# Designing a nanobody against a Bartonella AlpA family protein

A tyrosine stands out on one helix of the AlpA family phage regulatory protein from Bartonella, offering both a ring to lean against and a hydroxyl for hydrogen bonding. This small protein is our target, and the binder is a nanobody.

Target sequence: MNEEKLTASIEKISLFEQALLSMRLQRLVNIQDLSIYLGMSMTYIRELVKIGAFPKPIQEGRYLKWDLVEIDRYIEAKKTERDSVELS

Starting nanobody: QVQLAESGGGLVQAGGSLRLSCAASGRTDSIEFMGWFRQAPGKERDFVAGIITLFGNTYYADSVKGRFTITRDNYKNTLYLQMDSLKPEDTAVYYCKGVLAGRFVSEGYIVWGQGTLVTVSS

Here is the predicted structure of the unmutated complex.
């Protein structure tokens, strides 16, 4: 019987899958996770916030978090702006 | 490594125009942001205008909207600031700023040019 090996394999898949789902379902993210999500450096994100070109973070105690719903909306708005210029 | 060199500053009368240039040299494919900032005597550096690499969008400080136009020549890796309808309050040292990605995408760093003086006389 390889129940123990099968259970360990299911746990590995579940942990990996849970990490992926947590990342996808995680609504508030720190700047490091946001940087990875967007493929933008943390310095770049901070610069864009400073100049008003990016969604403002939410202050959660001593930490700053971004709402991925707002981030996704921001990206879609930029795509719409790009497409409107090309159509005009 | 990236270096930024500004040019085009000078003395101009109110209502006049100037065009600033910022030439980027080195490993310019790592540039995520280029923009113009200015510093009047005794004041902090204030944002003027910027271009982000994401979709090429431009951003302007409220004080310069409609008067200044930022553009970038990606072939020459040169950032331009066309300044029209200049006012005495536009007098400042204008700095080019770059934000660059490091070896790892999540890390970045800032590069400044040496600045170019713009003086607008009444």
């Amino acid at each position: 019987m390889n129940e123990e090996k099968l259970t360990a394999s299911i746990e590995k898949i579940s942990l990996f899958e849970q990490a992926l789902l947590s990342m996808r379902l995680q609504r508030l993210v720190n700047i490091q996770d946001l940087s990875i999500y967007l493929g933008m450096s943390m310095t770049y994100i901070r610069e864009l916030v400073k100049i008003g070109a990016f969604p403002k973070p939410i202050q959660e105690g001593r930490y700053l978090k971004w709402d991925l719903v707002e981030i996704d909306r921001y990206i879609e708005a930029k795509k719409t702006e790009r497409d409107s210029v090309e159509l005009s | 490594q990236v270096q930024l060199a500004e040019s085009g500053g000078g003395l101009v009368q109110a209502g006049g125009s100037l065009r600033l240039s910022c030439a980027a040299s080195g490993r310019t494919d790592s540039i995520e942001f280029m923009g113009w900032f200015r510093q009047a005597p005794g004041k902090e550096r204030d944002f003027v205008a910027g271009i982000i690499t994401l979709f090429g969008n431009t951003y302007y400080a409220d004080s310069v909207k409609g008067r200044f136009t930022i553009t970038r020549d990606n072939y020459k890796n040169t950032l331009y600031l066309q300044m029209d309808s200049l006012k005495p309050e536009d007098t400042a040292v204008y700095y080019c700023k770059g934000v660059l990605a490091g070896r790892f995408v999540s890390e970045g760093y800032i590069v400044w040019g040496q600045g170019t003086l713009v003086t607008v006389s009444s």

All structures and binding outcomes here are computed by a model, not measured. Residues are numbered sequentially along each chain, without an antibody numbering scheme. Each step makes substitutions in the nanobody's binding loops (CDR1 to CDR3) and compares the result with the best design so far, called the reference. The first reference is the starting nanobody, which the model cannot place on the target with confidence.

1. What do N57->I in CDR2 and G108->H in CDR3 do? Neither original residue has contacts we can trust. Prediction: The variant ranks worse and is dropped. Its placement is also uncertain, so contacts cannot explain the result.

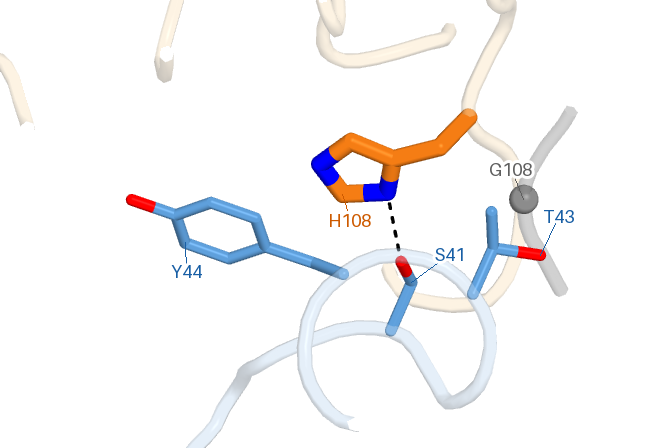
G108->H near target S41, T43 and Y44, with the old side chain in gray, the new one in orange and target residues in blue. Each close-up shows one of several predicted models, with close polar atoms joined by dashes; the text goes by what most predictions agree on, which may be fewer bonds.

2. How does the nanobody fare with E32->Q in CDR1 and Y59->G in CDR2? Their partners on the target are unknown at this stage. Prediction: It is predicted to bind worse, still without a dependable pose. A charge and an aromatic ring disappear together, and either loss could be responsible.

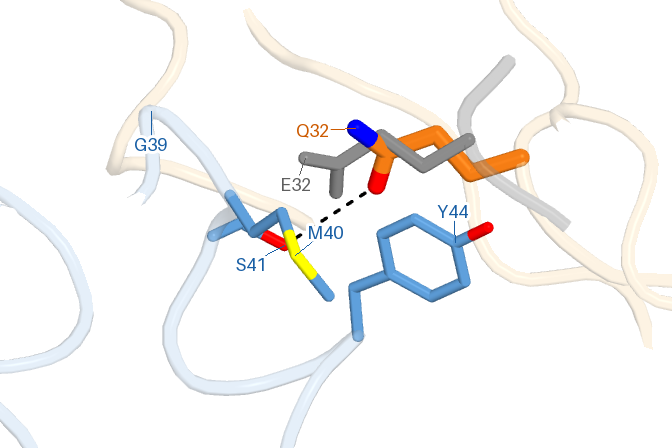
E32->Q with target G39, M40, S41 and Y44.

3. Does S106->T in CDR3 matter? It adds a methyl group to a serine with no established contacts. Prediction: The ranking is essentially unchanged. The pose remains unsettled, and the starting design stays the reference.

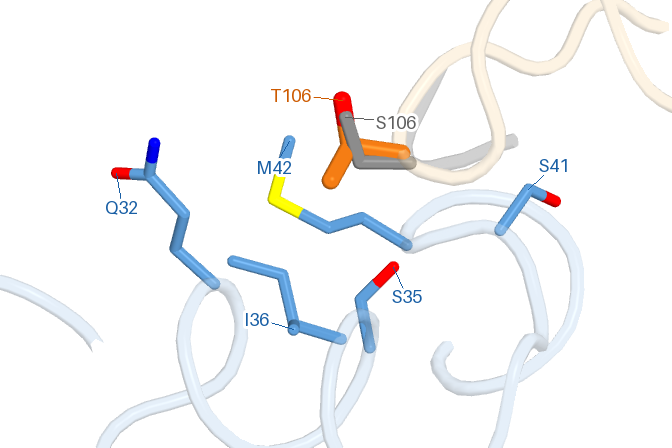
S106->T with target Q32, S35, I36, S41 and M42.

4. What about Y59->H together with K97->W in CDR3? Again, neither old residue can be located reliably against the target. Prediction: By the model, this pair is less likely to bind. No trustworthy interface emerges to show why, and both substitutions are discarded.

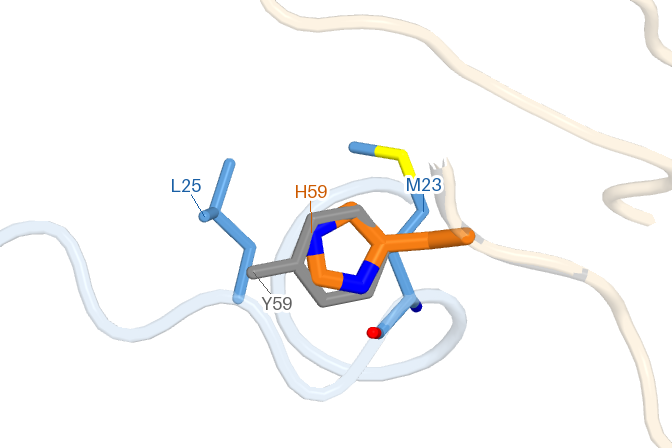
Y59->H near target M23 and L25, with the old binder laid onto the new pose.

5. What happens with S106->P? The serine, still without a known partner, gives way to a residue whose side chain closes onto its own backbone. Prediction: The design ranks far better and becomes the reference. A credible pose now appears, though P106 only grazes target S41. So slight a contact hardly explains the gain. Proline may instead favor a useful loop shape, in which neighboring binder E107 forms a backbone-to-backbone hydrogen bond with target M42.

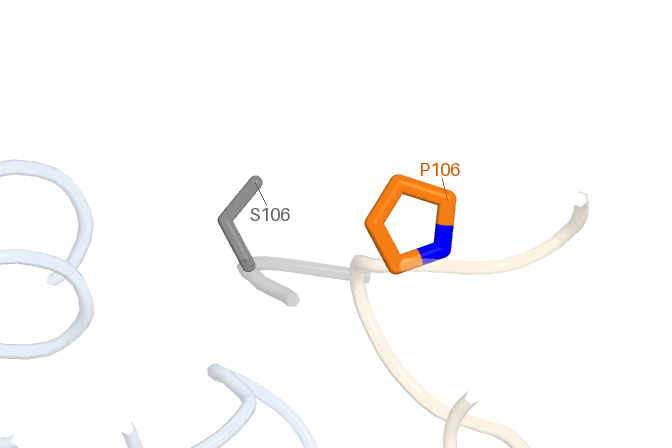
S106->P, with the old binder laid onto the new pose and no target residue near enough to draw.

6. How do N57->L and P106->G compare with this reference? Binder N57 rests against target K78 and hydrogen bonds to E81, while P106 brushes target S41. Prediction: Binding is expected to stay about the same, so the reference stands. L57 lies against target K78 and E81, and G106 takes over from binder E107 in bonding to the backbone of target M42. Proline is apparently not the only workable residue here, although the two substitutions could be offsetting each other.

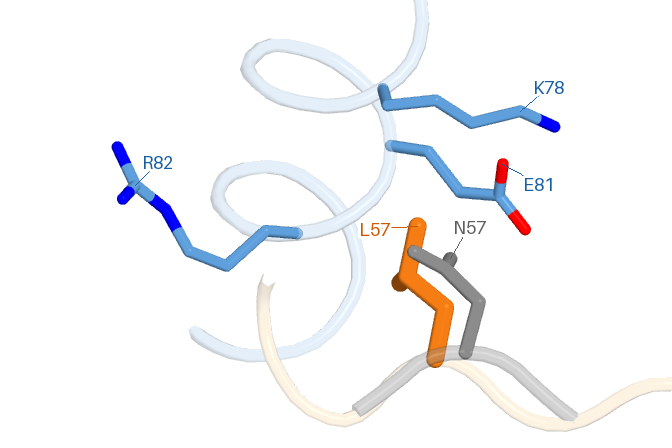
N57->L with target K78, E81 and R82.

7. What follows from Y59->T and P106->V? Binder Y59 touches target A53 and hydrogen bonds to K78, and P106 has its light contact with target S41. Prediction: The pair is predicted to impair binding greatly and is dropped. T59 scarcely reaches A53 and loses the K78 bond. V106 meets target I36 and M42 and bonds to the M42 backbone, while binder L54 loses its contacts with target Y44 and Y74. Removing the ring at 59 may be costly, but the wider rearrangement prevents a clean attribution.

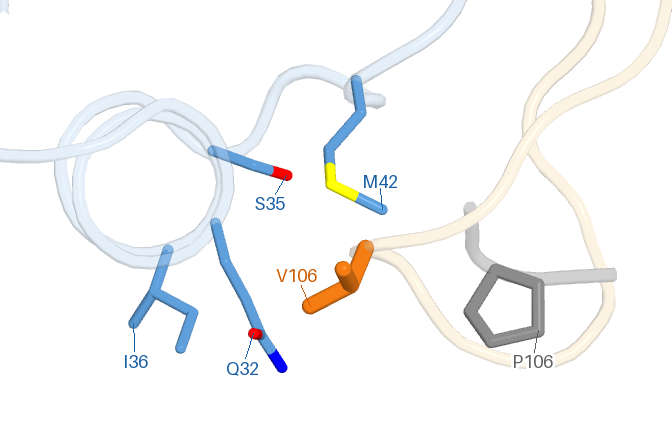
P106->V near target Q32, S35, I36 and M42, with the old binder laid onto the new pose.

8. What does Y59->F do alone? It keeps the ring that meets target A53 and removes the hydroxyl, the likely partner of target K78. Prediction: This variant ranks far worse and is not kept. The model can no longer place it reliably, suggesting that the hydrogen bond helps anchor this version of CDR2.

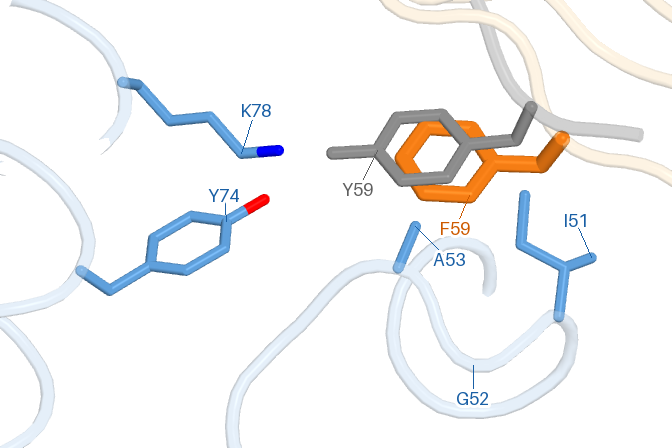
Y59->F with target I51, G52, A53, Y74 and K78.

9. How does N57->F play out? The asparagine contacts target K78 and hydrogen bonds to E81. Prediction: The nanobody is predicted to bind more tightly, and F57 joins P106 in the reference. The hydrogen bond goes, but the ring spreads across target K78, E81 and R82. These charged residues have long carbon stems, which probably give a broad aromatic face a good surface to rest on.

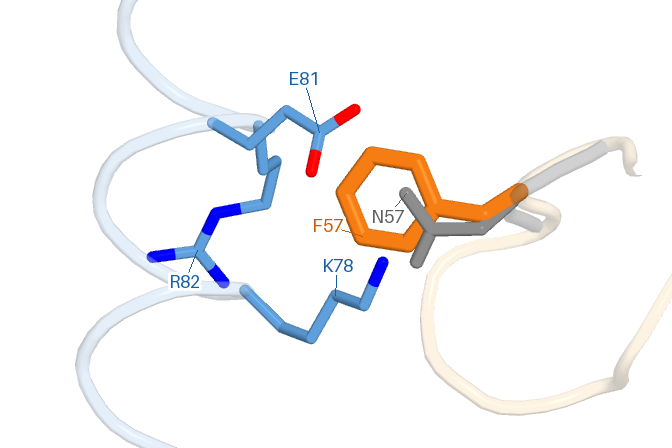
N57->F with target K78, E81 and R82.

10. With F57 in place, what does Y59->F do? The tyrosine still touches target A53 and bonds to K78. Prediction: The variant is predicted to bind much more weakly, so Y59 stays. The pose again becomes uncertain, implying that the extra packing at 57 does not make up for the missing hydroxyl.

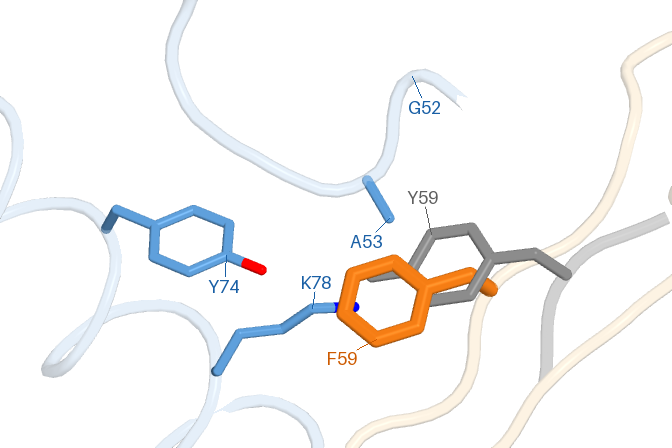
Y59->F with target G52, A53, Y74 and K78.

11. What is the effect of reversing a CDR3 charge with E107->R? The glutamate's backbone hydrogen bonds to target M42 and T43. Prediction: The substitution is predicted to impair binding and is rejected. R107 only skims target S41 and M42, and its backbone bonds are gone, although binder P106 gains one to M42. The loop seems to shift, perhaps partly because arginine is a poor neighbor for the target's positive R46.

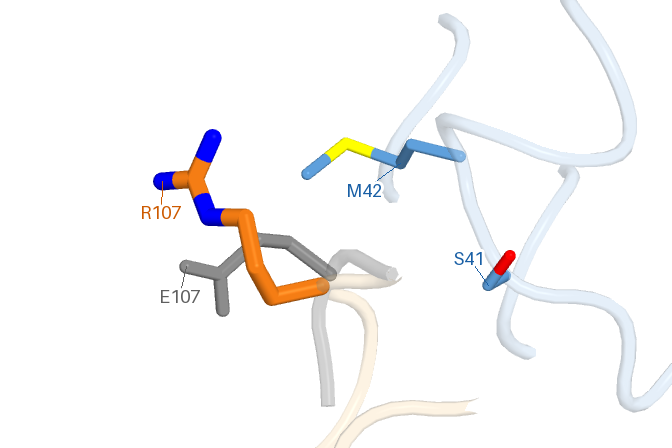
E107->R with target S41 and M42.

12. What comes of combining I52->D and Y59->F in CDR2? Binder I52 sits against the target's helical tyrosine, Y44, and against L48, while Y59 engages target A53 and K78. Prediction: The combination ranks better, and both substitutions enter the reference. D52 touches Y44 and hydrogen bonds to it, and F59 nestles among target L48, A53 and K78. Elsewhere, binder F37 reaches target I51 and the backbone of binder F55 bonds to target R82, while binder F33 leaves target E47 and I51. Only D52 separates this design from step 10, so it is what makes F59 acceptable. It plausibly supplies a replacement polar anchor and frees room beside L48, though its effect alongside Y59 is untested.

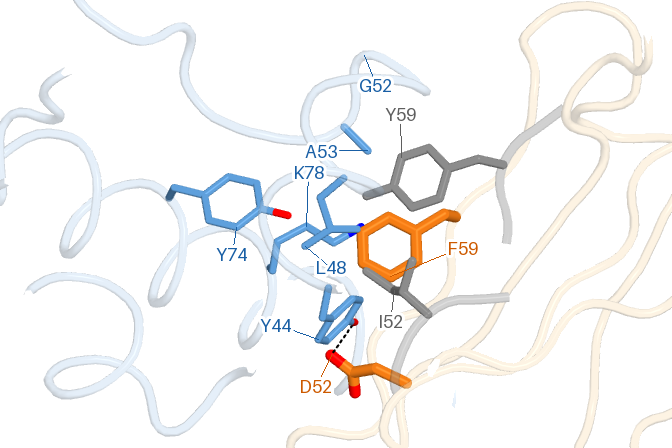
I52->D and Y59->F with target Y44, L48, G52, A53, Y74 and K78.

13. How does the design respond to F33->V in CDR1 and V99->A in CDR3? Both old residues lean on target Y44, and V99 also meets target T43 and E47. Prediction: The model rates it far less likely to bind, and the reference holds. No reliable pose remains. Shrinking both side chains probably leaves a gap around Y44, but their separate contributions are unknown.

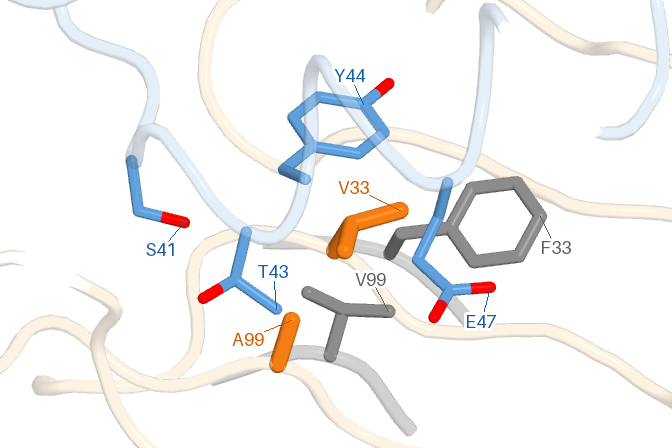
F33->V and V99->A with target S41, T43, Y44 and E47.

14. What do E32->Y and the CDR2 substitution F55->D bring? Binder E32 hydrogen bonds to the backbone and side chain of target S41 and touches Y44. Binder F55 lies against target I75, with its backbone bonded to R82. Prediction: The variant ranks far worse and is set aside. Its placement is too uncertain to read new contacts. Losing the S41 bonds could be to blame, as could putting a charge beside the nonpolar I75.

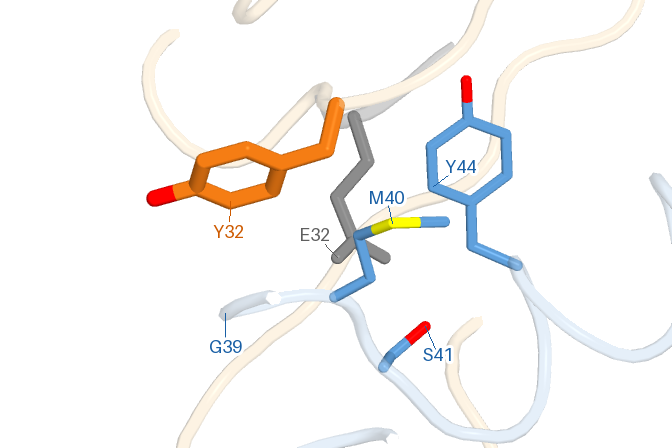
E32->Y near target G39, M40, S41 and Y44, with the variant laid onto the earlier design's pose.

15. And E32->F by itself? This replaces the glutamate at target S41 and Y44 while leaving binder F55 intact. Prediction: The nanobody is predicted to bind far worse, so E32 is retained. This single change is enough to unsettle the pose. A likely reason is that phenylalanine brings bulk without the oxygens that accept hydrogen bonds from S41.

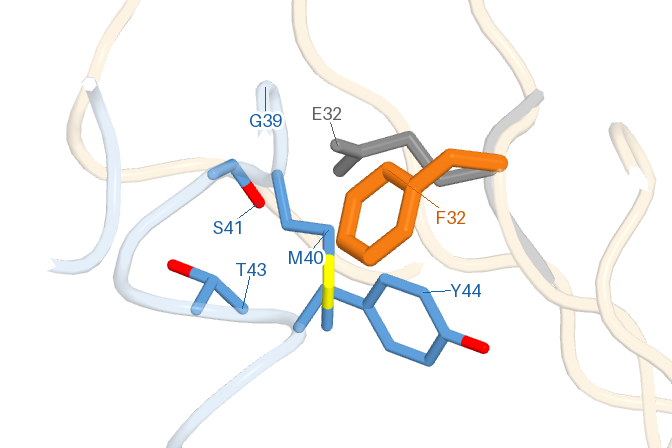
E32->F near target G39, M40, S41, T43 and Y44, with the variant laid onto the earlier design's pose.

16. What if F57->N and P106->S restore two starting residues? In the reference, F57 spans target I75, K78, K79 and R82, while P106 touches target M42 and bonds to its backbone. Prediction: The double reversal ranks far worse and is not adopted. N57 contacts only target K78 and E81, and the backbones of binder F55 and T58 lose their bonds to target R82 and K78. S106 keeps the M42 backbone bond but loses the packing. Reduced contact in both loops fits steps 5 and 9, though this comparison cannot divide the cost.

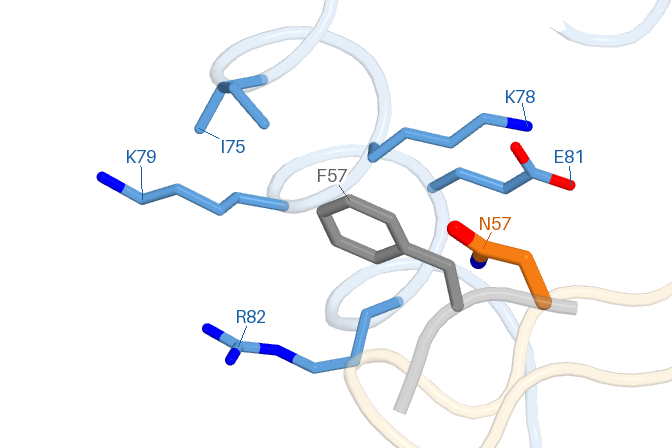
F57->N with target I75, K78, K79, E81 and R82.

The best design overall is the reference from step 12, carrying I52->D, N57->F, Y59->F and S106->P. It ranks far better than the start, and the model has moderate confidence in its interface.

Final nanobody: QVQLAESGGGLVQAGGSLRLSCAASGRTDSIEFMGWFRQAPGKERDFVAGIDTLFGFTFYADSVKGRFTITRDNYKNTLYLQMDSLKPEDTAVYYCKGVLAGRFVPEGYIVWGQGTLVTVSS

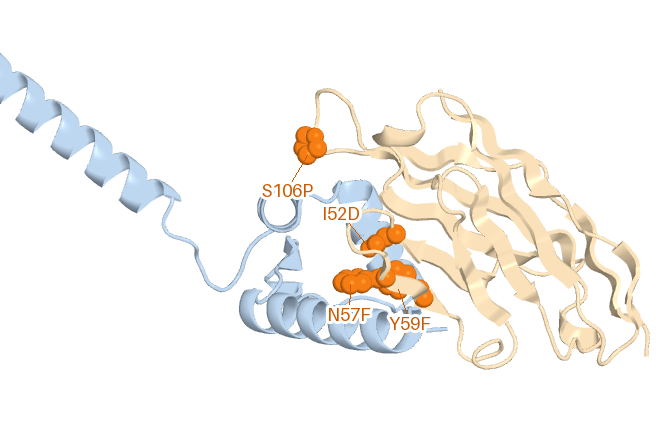
The final complex, with the target in pale blue, the binder in pale orange and side chains that differ from the start as orange spheres.

What does this target want from a binder? The predictions favor surrounding target Y44 with nonpolar bulk from binder F33 and V99, plus a hydrogen bond from D52. Next door, they favor a glutamate at binder position 32 to accept hydrogen bonds from target S41.

Along the target helix from I75 to R82, the model prefers aromatic rings in CDR2, with the clearest gain at F57 and further packing from F55. Binder position 59 depends on its surroundings: tyrosine is favored with I52, while phenylalanine does well with D52.

In CDR3, the predictions favor proline over the original serine at 106, with the loop's backbone bonded to target M42 and T43. The final model also has salt bridges from binder E107 to target R46 and from binder K97 to target E47, and the binder's framework residues F37 and F47 cover target I51.

The changes to avoid, by these predictions, are an aromatic residue at 32, arginine at 107, shrinking 33 and 99 together, and removing the hydroxyl at 59 while 52 is still isoleucine.